Designing a minibinder for a cell wall galactomannoprotein

The binder covers a mostly helical surface of a cell wall galactomannoprotein from Aspergillaceae, where nonpolar side chains lie among polar and charged ones. It has 65 residues, arranged as two helices joined by a loop. All structures and binding outcomes here are computed predictions, and none comes from an experiment.

Target sequence: MNLRAILTALSLDVLVASAAGVPATATALTNTLHIMMALSSLTANSAIDIFTWTADHFLPDVYGGFELITTAAENEVVVLSNSQEAVAGAINESMQKEICEMYRAFADVHRILLGVIIGKKDILAMVLSNATAAPPDVLPTIEDRLNECSKAIASLTQLTLPLVPICVGGILDDQRRYNELTEELKLVLH

Starting binder sequence: MTIKEKVKRLREFIAELNRKYVKILERWLEELGADLPEKTKQKDRDMIEYFKERTKELEEKNKKD

The predicted pose of the binder on its target:
Amino acid sequence: MNLRAILTALSLDVLVASAAGVPATATALTNTLHIMMALSSLTANSAIDIFTWTADHFLPDVYGGFELITTAAENEVVVLSNSQEAVAGAINESMQKEICEMYRAFADVHRILLGVIIGKKDILAMVLSNATAAPPDVLPTIEDRLNECSKAIASLTQLTLPLVPICVGGILDDQRRYNELTEELKLVLH
Amino acid sequence: MTIKEKVKRLREFIAELNRKYVKILERWLEELGADLPEKTKQKDRDMIEYFKERTKELEEKNKKD
């Protein structure tokens, strides 16, 4: 099973869970972990691909992958919004700590990706100055996908904060650091 | 630090994250399993196997480097 098939299955399972009552609650909890991990995996693979990227190589699946994850996260936000009390009642302290741990790890992977893109700024500047050497919308598309993904993760995080009260300070600190890097990336791209 | 060293360290970080996720998911499957549809449990087992395999691949790539 490849990552695209996994993301498609997650989207379908989220829709089925929204129809199903109590099993929907347990399914919604596990789907949150799956989305965070699928996003972490795609983000990490993208960081590796960008580390090795040269001006004459482009890996188009980066854009498709982030779009699929954004869709999955938006669907999960809908499910959690509709079942928030049941989810809060099913989650215990151990699960709260594990959700917190997974979110912190996911935030680390996102910071790593942004740092890699920023570290490639000389190559990015060369690509911008030589329009015939790169697809015309590569850099704006990377920024657009990162912004869309960041919004979806922020939405998912805001719905999980009531479920992870012991981790609120850490999550807010991670969001602050992510926002700082996103602003630095905008300076590199614009 | 060289690009190869940065990639190797990132693969190590990802492998550790995969192992942590697998351990958490295995425990959640055990604790929530009575409440989960069989289709959902099978999806969870498939995710576990997927990330175990990805971890093996990452570790193999790091040995080659």
């Amino acid at each position: 099973m490849n990552l695209r098939a996994i993301l498609t299955a997650l989207s379908l399972d989220v829709l089925v869970a929204s129809a199903a009552g109590v099993p929907a609650t347990a399914t919604a909890l596990t789907n949150t972990l799956h989305i965070m991990m699928a996003l972490s995996s795609l983000t990490a693979n993208s960081a590796i691909d960008i580390f090795t990227w040269t001006a004459d190589h482009f890996l188009p699946d980066v854009y498709g992958g982030f779009e699929l994850i954004t869709t999955a996260a938006e669907n999960e936000v809908v499910v959690l919004s509709n079942s928030q009390e049941a989810v809060a009642g099913a989650i215990n302290e151990s699960m709260q700590k594990e959700i917190c741990e997974m979110y912190r790890a996911f935030a680390d992977v996102h910071r790593i990706l942004l740092g890699v893109i920023i570290g490639k700024k000389d190559i990015l500047a060369m690509v911008l100055s030589n329009a015939t050497a790169a697809p015309p919308d590569v850099l704006p598309t990377i920024e657009d996908r990162l912004n869309e993904c960041s919004k979806a993760i922020a939405s998912l995080t805001q719905l999980t904060l009531p479920l992870v009260p012991i981790c609120v300070g850490g999550i807010l600190d991670d969001q602050r650091r992510y926002n700082e890097l996103t602003e630095e990336l905008k300076l590199v791209l614009h | 630090m060289t690009i190869k060293e940065k990639v190797k360290r990132l693969r190590e970080f990802i492998a550790e994250l995969n192992r942590k996720y697998v351990k958490i998911l295995e425990r959640w499957l055990e604790e929530l399993g009575a409440d989960l549809p069989e289709k959902t449990k099978q999806k969870d087992r498939d995710m576990i196997e997927y990330f175990k395999e990805r971890t093996k691949e990452l570790e193999e790539k790091n040995k080659k480097d």

Each design makes one substitution in the reference, which is the best binder so far and initially the starting sequence.

Problem: On the binder's first helix, Arg27 forms a salt bridge with target Glu98. What follows from changing arginine 27 to isoleucine?

Solution: Predicted affinity is much lower, and the binder cannot be placed with confidence. Isoleucine has no charge to pair with Glu98, so the lost salt bridge is a likely cause.

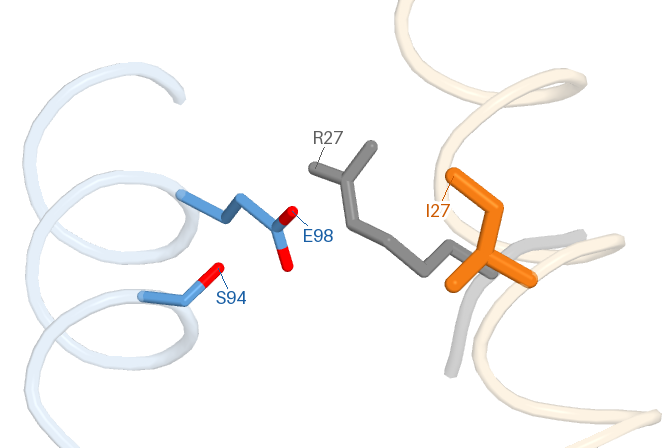
Arginine 27 to isoleucine near target Ser94 and Glu98, with the old side chain gray, the new one orange and target residues blue. These views use one predicted model apiece and draw its polar contacts as dashes; only those that persist from model to model count as bonds in the text.

Problem: Binder Leu32, late in the first helix, rests against target Ala26 and Met95. How does leucine 32 to arginine fare?

Solution: This design has lower predicted affinity. Arginine keeps the Met95 contact but loses Ala26, and its charge probably suits this nonpolar patch poorly.

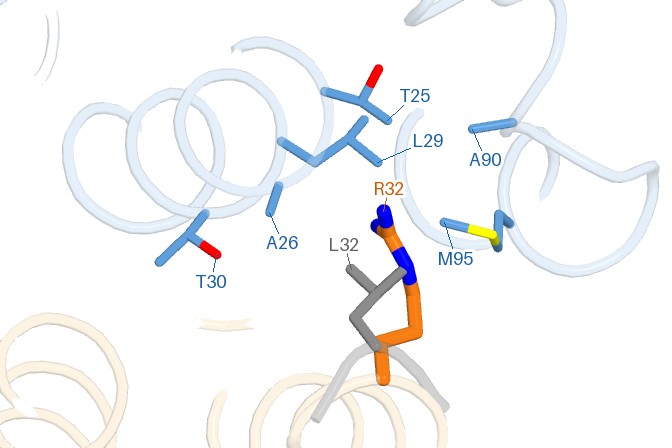
Leucine 32 to arginine, with target Ala26, Leu29, Thr30 and Met95.

Problem: Ile24, in the binder's first helix, lies against target Glu98 and Met102. What does isoleucine 24 to glutamate do?

Solution: Predicted affinity falls sharply, and no reliable binding arrangement emerges. The substitution trades a nonpolar side chain for a negative one near target Glu98 and Glu101, which probably repel it.

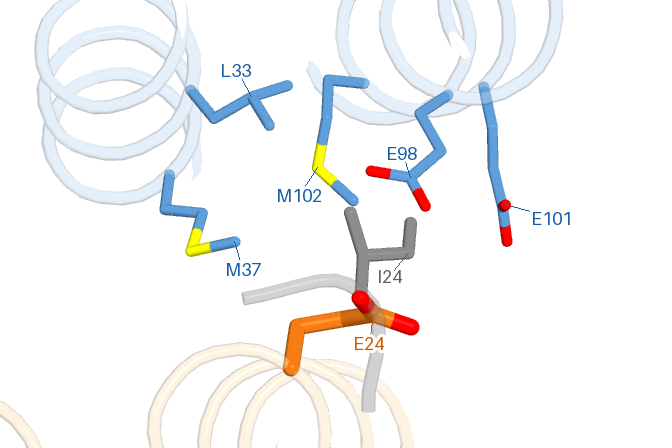
Isoleucine 24 to glutamate, with target Glu98, Glu101 and Met102.

Problem: On the second helix, binder Met47 touches target Ile6 and His34. What is the effect of methionine 47 to alanine?

Solution: Predicted affinity is about the same, and the reference stays. Alanine only grazes His34, which suggests that methionine's longer reach contributes little.

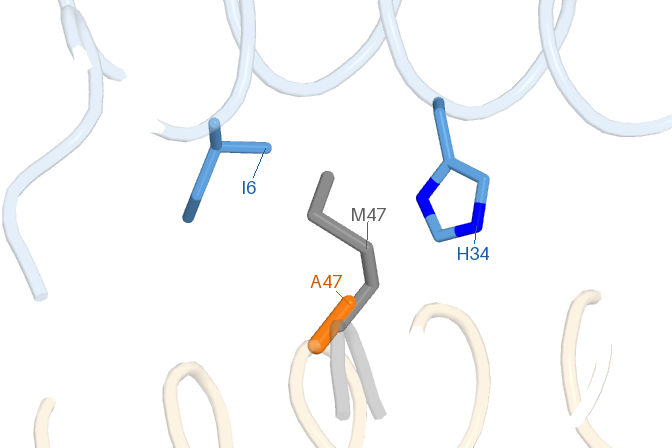
Methionine 47 to alanine, with target Ile6 and His34.

Problem: Binder Ile24 contacts target Glu98 and Met102. What happens with isoleucine 24 to lysine?

Solution: Predicted affinity is lower, though the loss is smaller than with glutamate. Lysine forms salt bridges with target Glu98 and Glu101 and still touches Met102, but binder Trp28 loses its hydrogen bond to Glu98 and its contact with target Ile99. The new charge pairs apparently do not make up for replacing isoleucine and disturbing a neighbor.

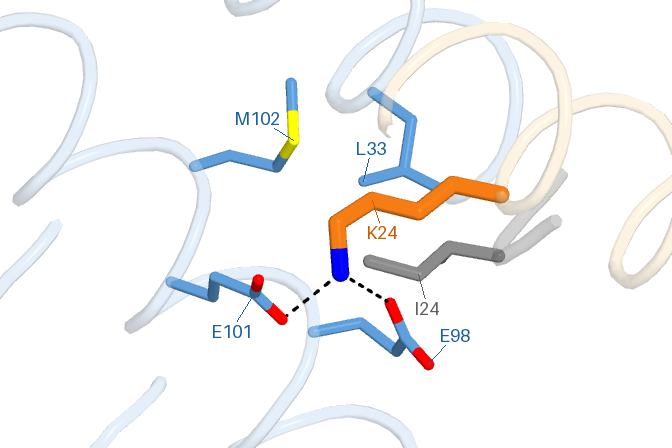
Isoleucine 24 to lysine, with target Leu33, Glu98, Glu101 and Met102.

Problem: With binder Ile24 still against target Glu98 and Met102, how does isoleucine 24 to aspartate compare?

Solution: The result is far lower predicted affinity, with no dependable placement of the binder. All three charged replacements trail isoleucine, suggesting that the site favors a nonpolar side chain and that its acidic neighbors make negative charge especially costly.

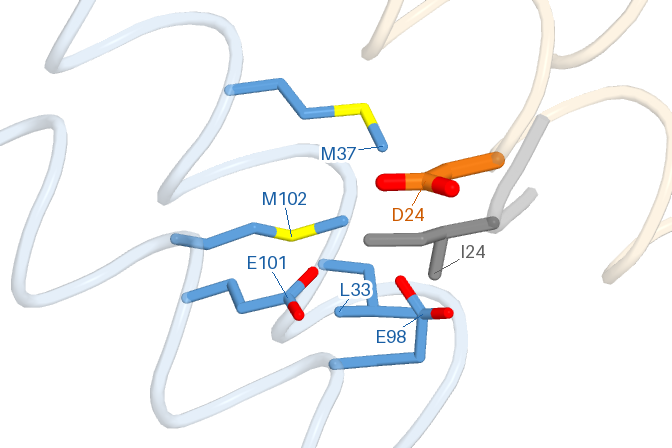
Isoleucine 24 to aspartate, with target Met37, Glu98, Glu101 and Met102.

Problem: Binder Lys63, near the end of the second helix, makes no lasting contact with the target. What comes of lysine 63 to glutamate?

Solution: Predicted affinity is higher, and this design becomes the reference. Glutamate also stays clear of the target. Binder Tyr21 gains a contact with target His34, but the contacts do not clearly explain the improvement.

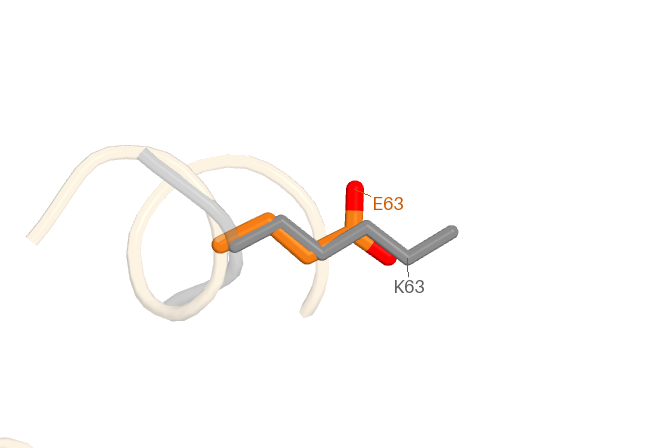
Lysine 63 to glutamate, with no target residue near enough to draw.

Problem: In the first helix, binder Ile14 sits against target Ala44. How does isoleucine 14 to valine perform?

Solution: Predicted affinity hardly moves, so the reference is kept. The shorter valine just brushes Ala44, implying that a snug fit here is not essential.

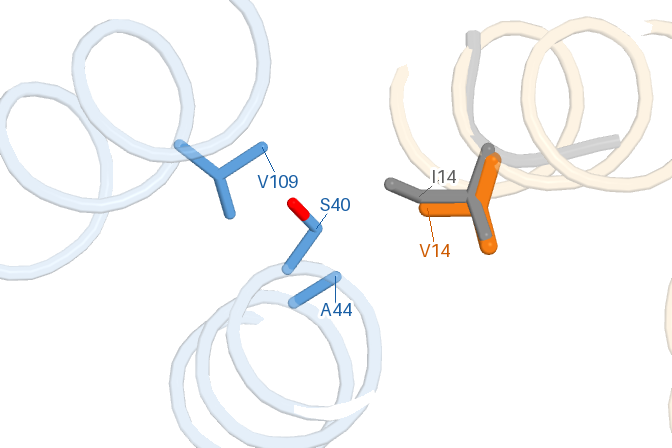
Isoleucine 14 to valine, with target Ser40, Ala44 and Val109.

Problem: Binder Tyr21, in the first helix, touches target Leu33, His34 and Met37 and hydrogen-bonds to His34. What does tyrosine 21 to glutamine bring?

Solution: There is no real change in predicted affinity, and tyrosine stays. Glutamine lies against target Met37 and Met102 without the His34 bond, so neither that bond nor the aromatic ring seems necessary.

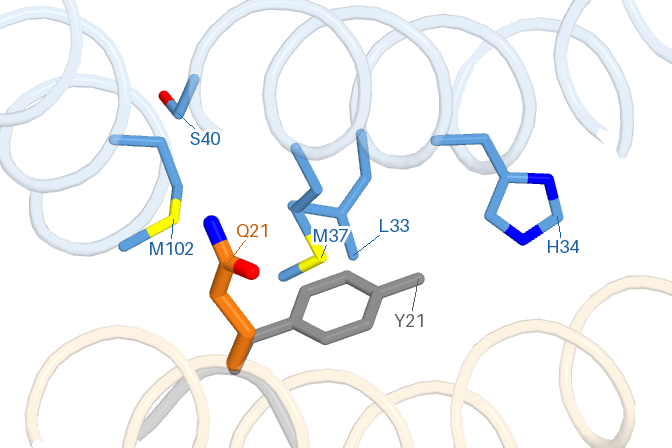
Tyrosine 21 to glutamine, with target Leu33, His34, Met37 and Met102.

Problem: On the second helix, binder Lys43 forms a salt bridge with target Asp13. What results from lysine 43 to leucine?

Solution: Predicted affinity is much higher, making this the new reference, with Glu63 retained. Leucine nestles against target Ala9, Leu10 and Asp13, while some first-helix contacts shift. Covering this largely nonpolar patch is probably worth more than the salt bridge, since charged groups pay a price for shedding water.

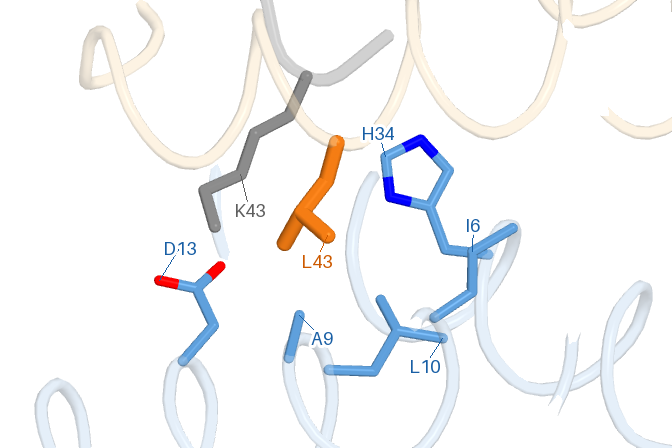
Lysine 43 to leucine, with target Ile6, Ala9, Leu10 and Asp13.

Problem: Early in the first helix, binder Val7 touches target Phe51. What is the outcome of valine 7 to alanine?

Solution: The two are about level in predicted affinity, and the reference stands. Alanine still reaches Phe51, so a methyl group appears sufficient.

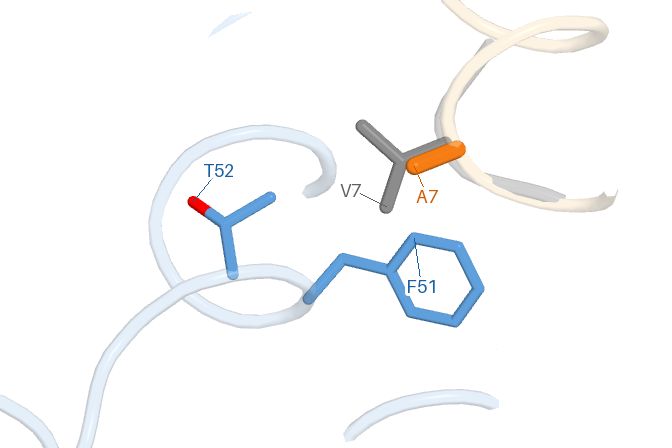
Valine 7 to alanine, with target Phe51 and Thr52.

Problem: Neighboring binder Lys6 also leans on target Phe51. How does lysine 6 to glutamine turn out?

Solution: Predicted affinity is essentially unchanged, and lysine is kept. Glutamine preserves the contact, which probably depends more on the side chain's carbon atoms than on its charge.

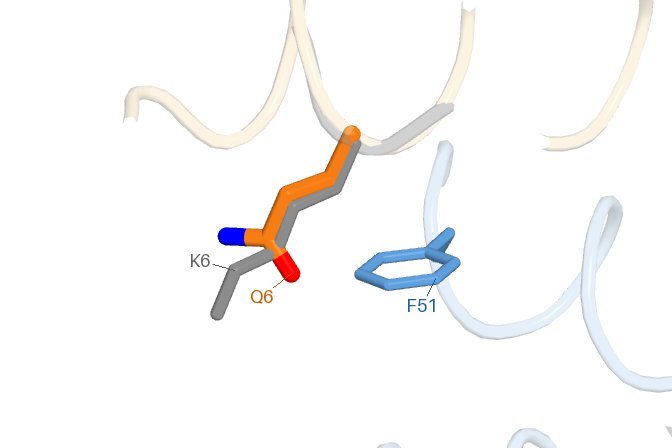
Lysine 6 to glutamine, with target Phe51.

Problem: Binder Tyr50, on the second helix, contacts target Asn2, Leu3 and Ile6 and hydrogen-bonds to Asn45. What follows from tyrosine 50 to asparagine?

Solution: Much lower predicted affinity results. Asparagine touches Ile6 and hydrogen-bonds to the backbone of target Met1, but loses the other contacts. It is probably too short to span the surface that tyrosine's ring and hydroxyl reach together.

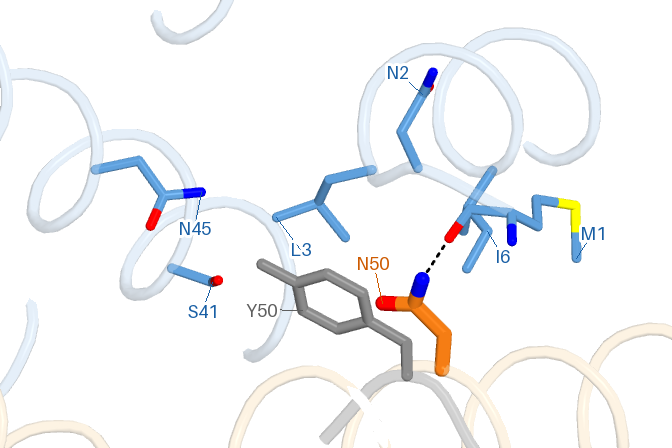
Tyrosine 50 to asparagine, with target Met1, Asn2, Leu3, Ile6 and Asn45.

Problem: In the current reference, binder Tyr21 touches target Met37 and Met102 and hydrogen-bonds to Ser40. What does tyrosine 21 to lysine do?

Solution: Predicted affinity is higher, and Lys21 joins Leu43 and Glu63 in the reference. Lysine keeps both methionine contacts and hydrogen-bonds to target Ser40, Ser41 and the Met37 backbone. Its carbon chain probably suits the methionines while its amino tip serves several oxygen atoms at once, a network that glutamine did not form.

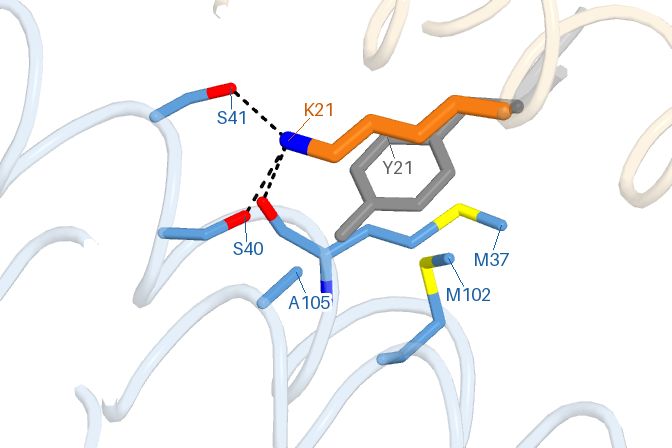
Tyrosine 21 to lysine, with target Met37, Ser40, Ser41 and Met102.

Problem: Binder Lys21 now lies along target Met37 and Met102, bonded to Ser40, Ser41 and the Met37 backbone. How does lysine 21 to leucine compare?

Solution: Leucine leaves predicted affinity far lower. It keeps only the side-on contact with Met37 and has no polar tip, supporting the inference that this site rewards both reach and hydrogen bonding.

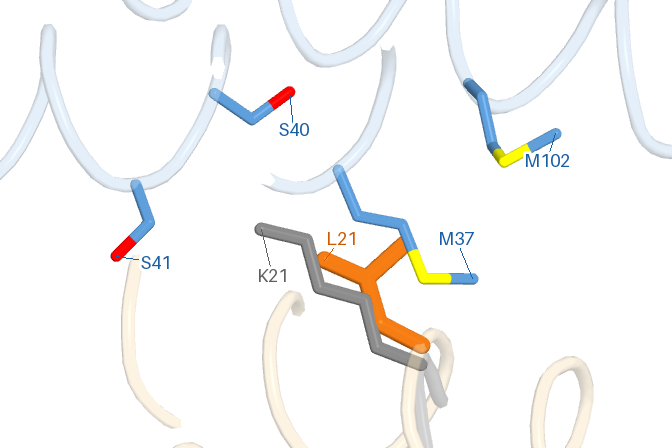
Lysine 21 to leucine, with target Met37, Ser40, Ser41 and Met102.

Problem: Binder Met47 still meets target Ile6 and His34. What is the effect of methionine 47 to leucine?

Solution: Predicted affinity stays about where it was, and methionine remains. Leucine keeps both contacts. Together with the alanine design, this suggests that the position tolerates nonpolar side chains of different sizes.

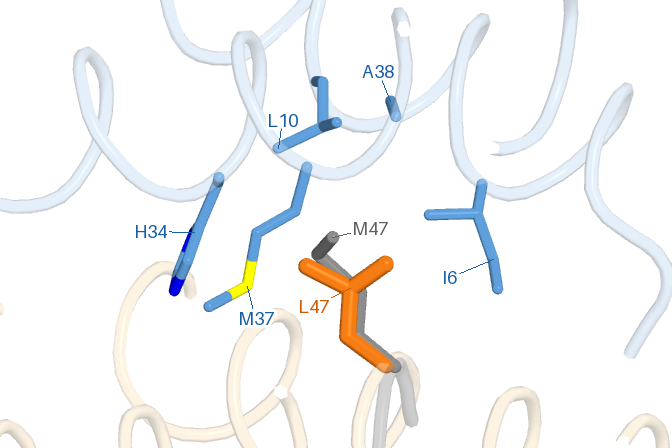
Methionine 47 to leucine, with target Ile6, Leu10, His34 and Met37.

The best design overall carries lysine 63 to glutamate, lysine 43 to leucine and tyrosine 21 to lysine. Its predicted affinity is much higher than that of the starting binder, and its interface is modelled with confidence.

Final binder sequence: MTIKEKVKRLREFIAELNRKKVKILERWLEELGADLPEKTKQLDRDMIEYFKERTKELEEKNEKD

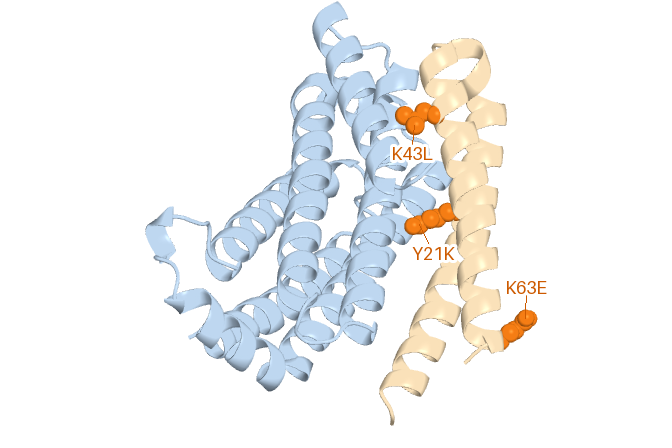
The final complex, with the target pale blue, the binder pale orange and the side chains that differ from the start as orange spheres.

Against this target, the predictions favor nonpolar residues at binder positions 24, 32 and 43: isoleucine beside target Met37 and Glu98, leucine beside Met95, and leucine against Ala9 and Leu10. They favor polar groups that reach specific partners, with binder Arg27 paired to target Glu98, binder Lys21 bonded to Ser40 and Ser41, and binder Tyr50 spanning Leu3, Ile6 and Asn45. Binder Leu10 and Trp28 also make broad contacts, though neither is tested by substitution.

Binder positions 6, 7, 14 and 47 tolerate the replacements tried, and glutamate is favored at 63 for unclear reasons. The predictions argue against charge at 24, especially negative charge, and against arginine at 32, isoleucine at 27, leucine at 21 and a short polar side chain at 50.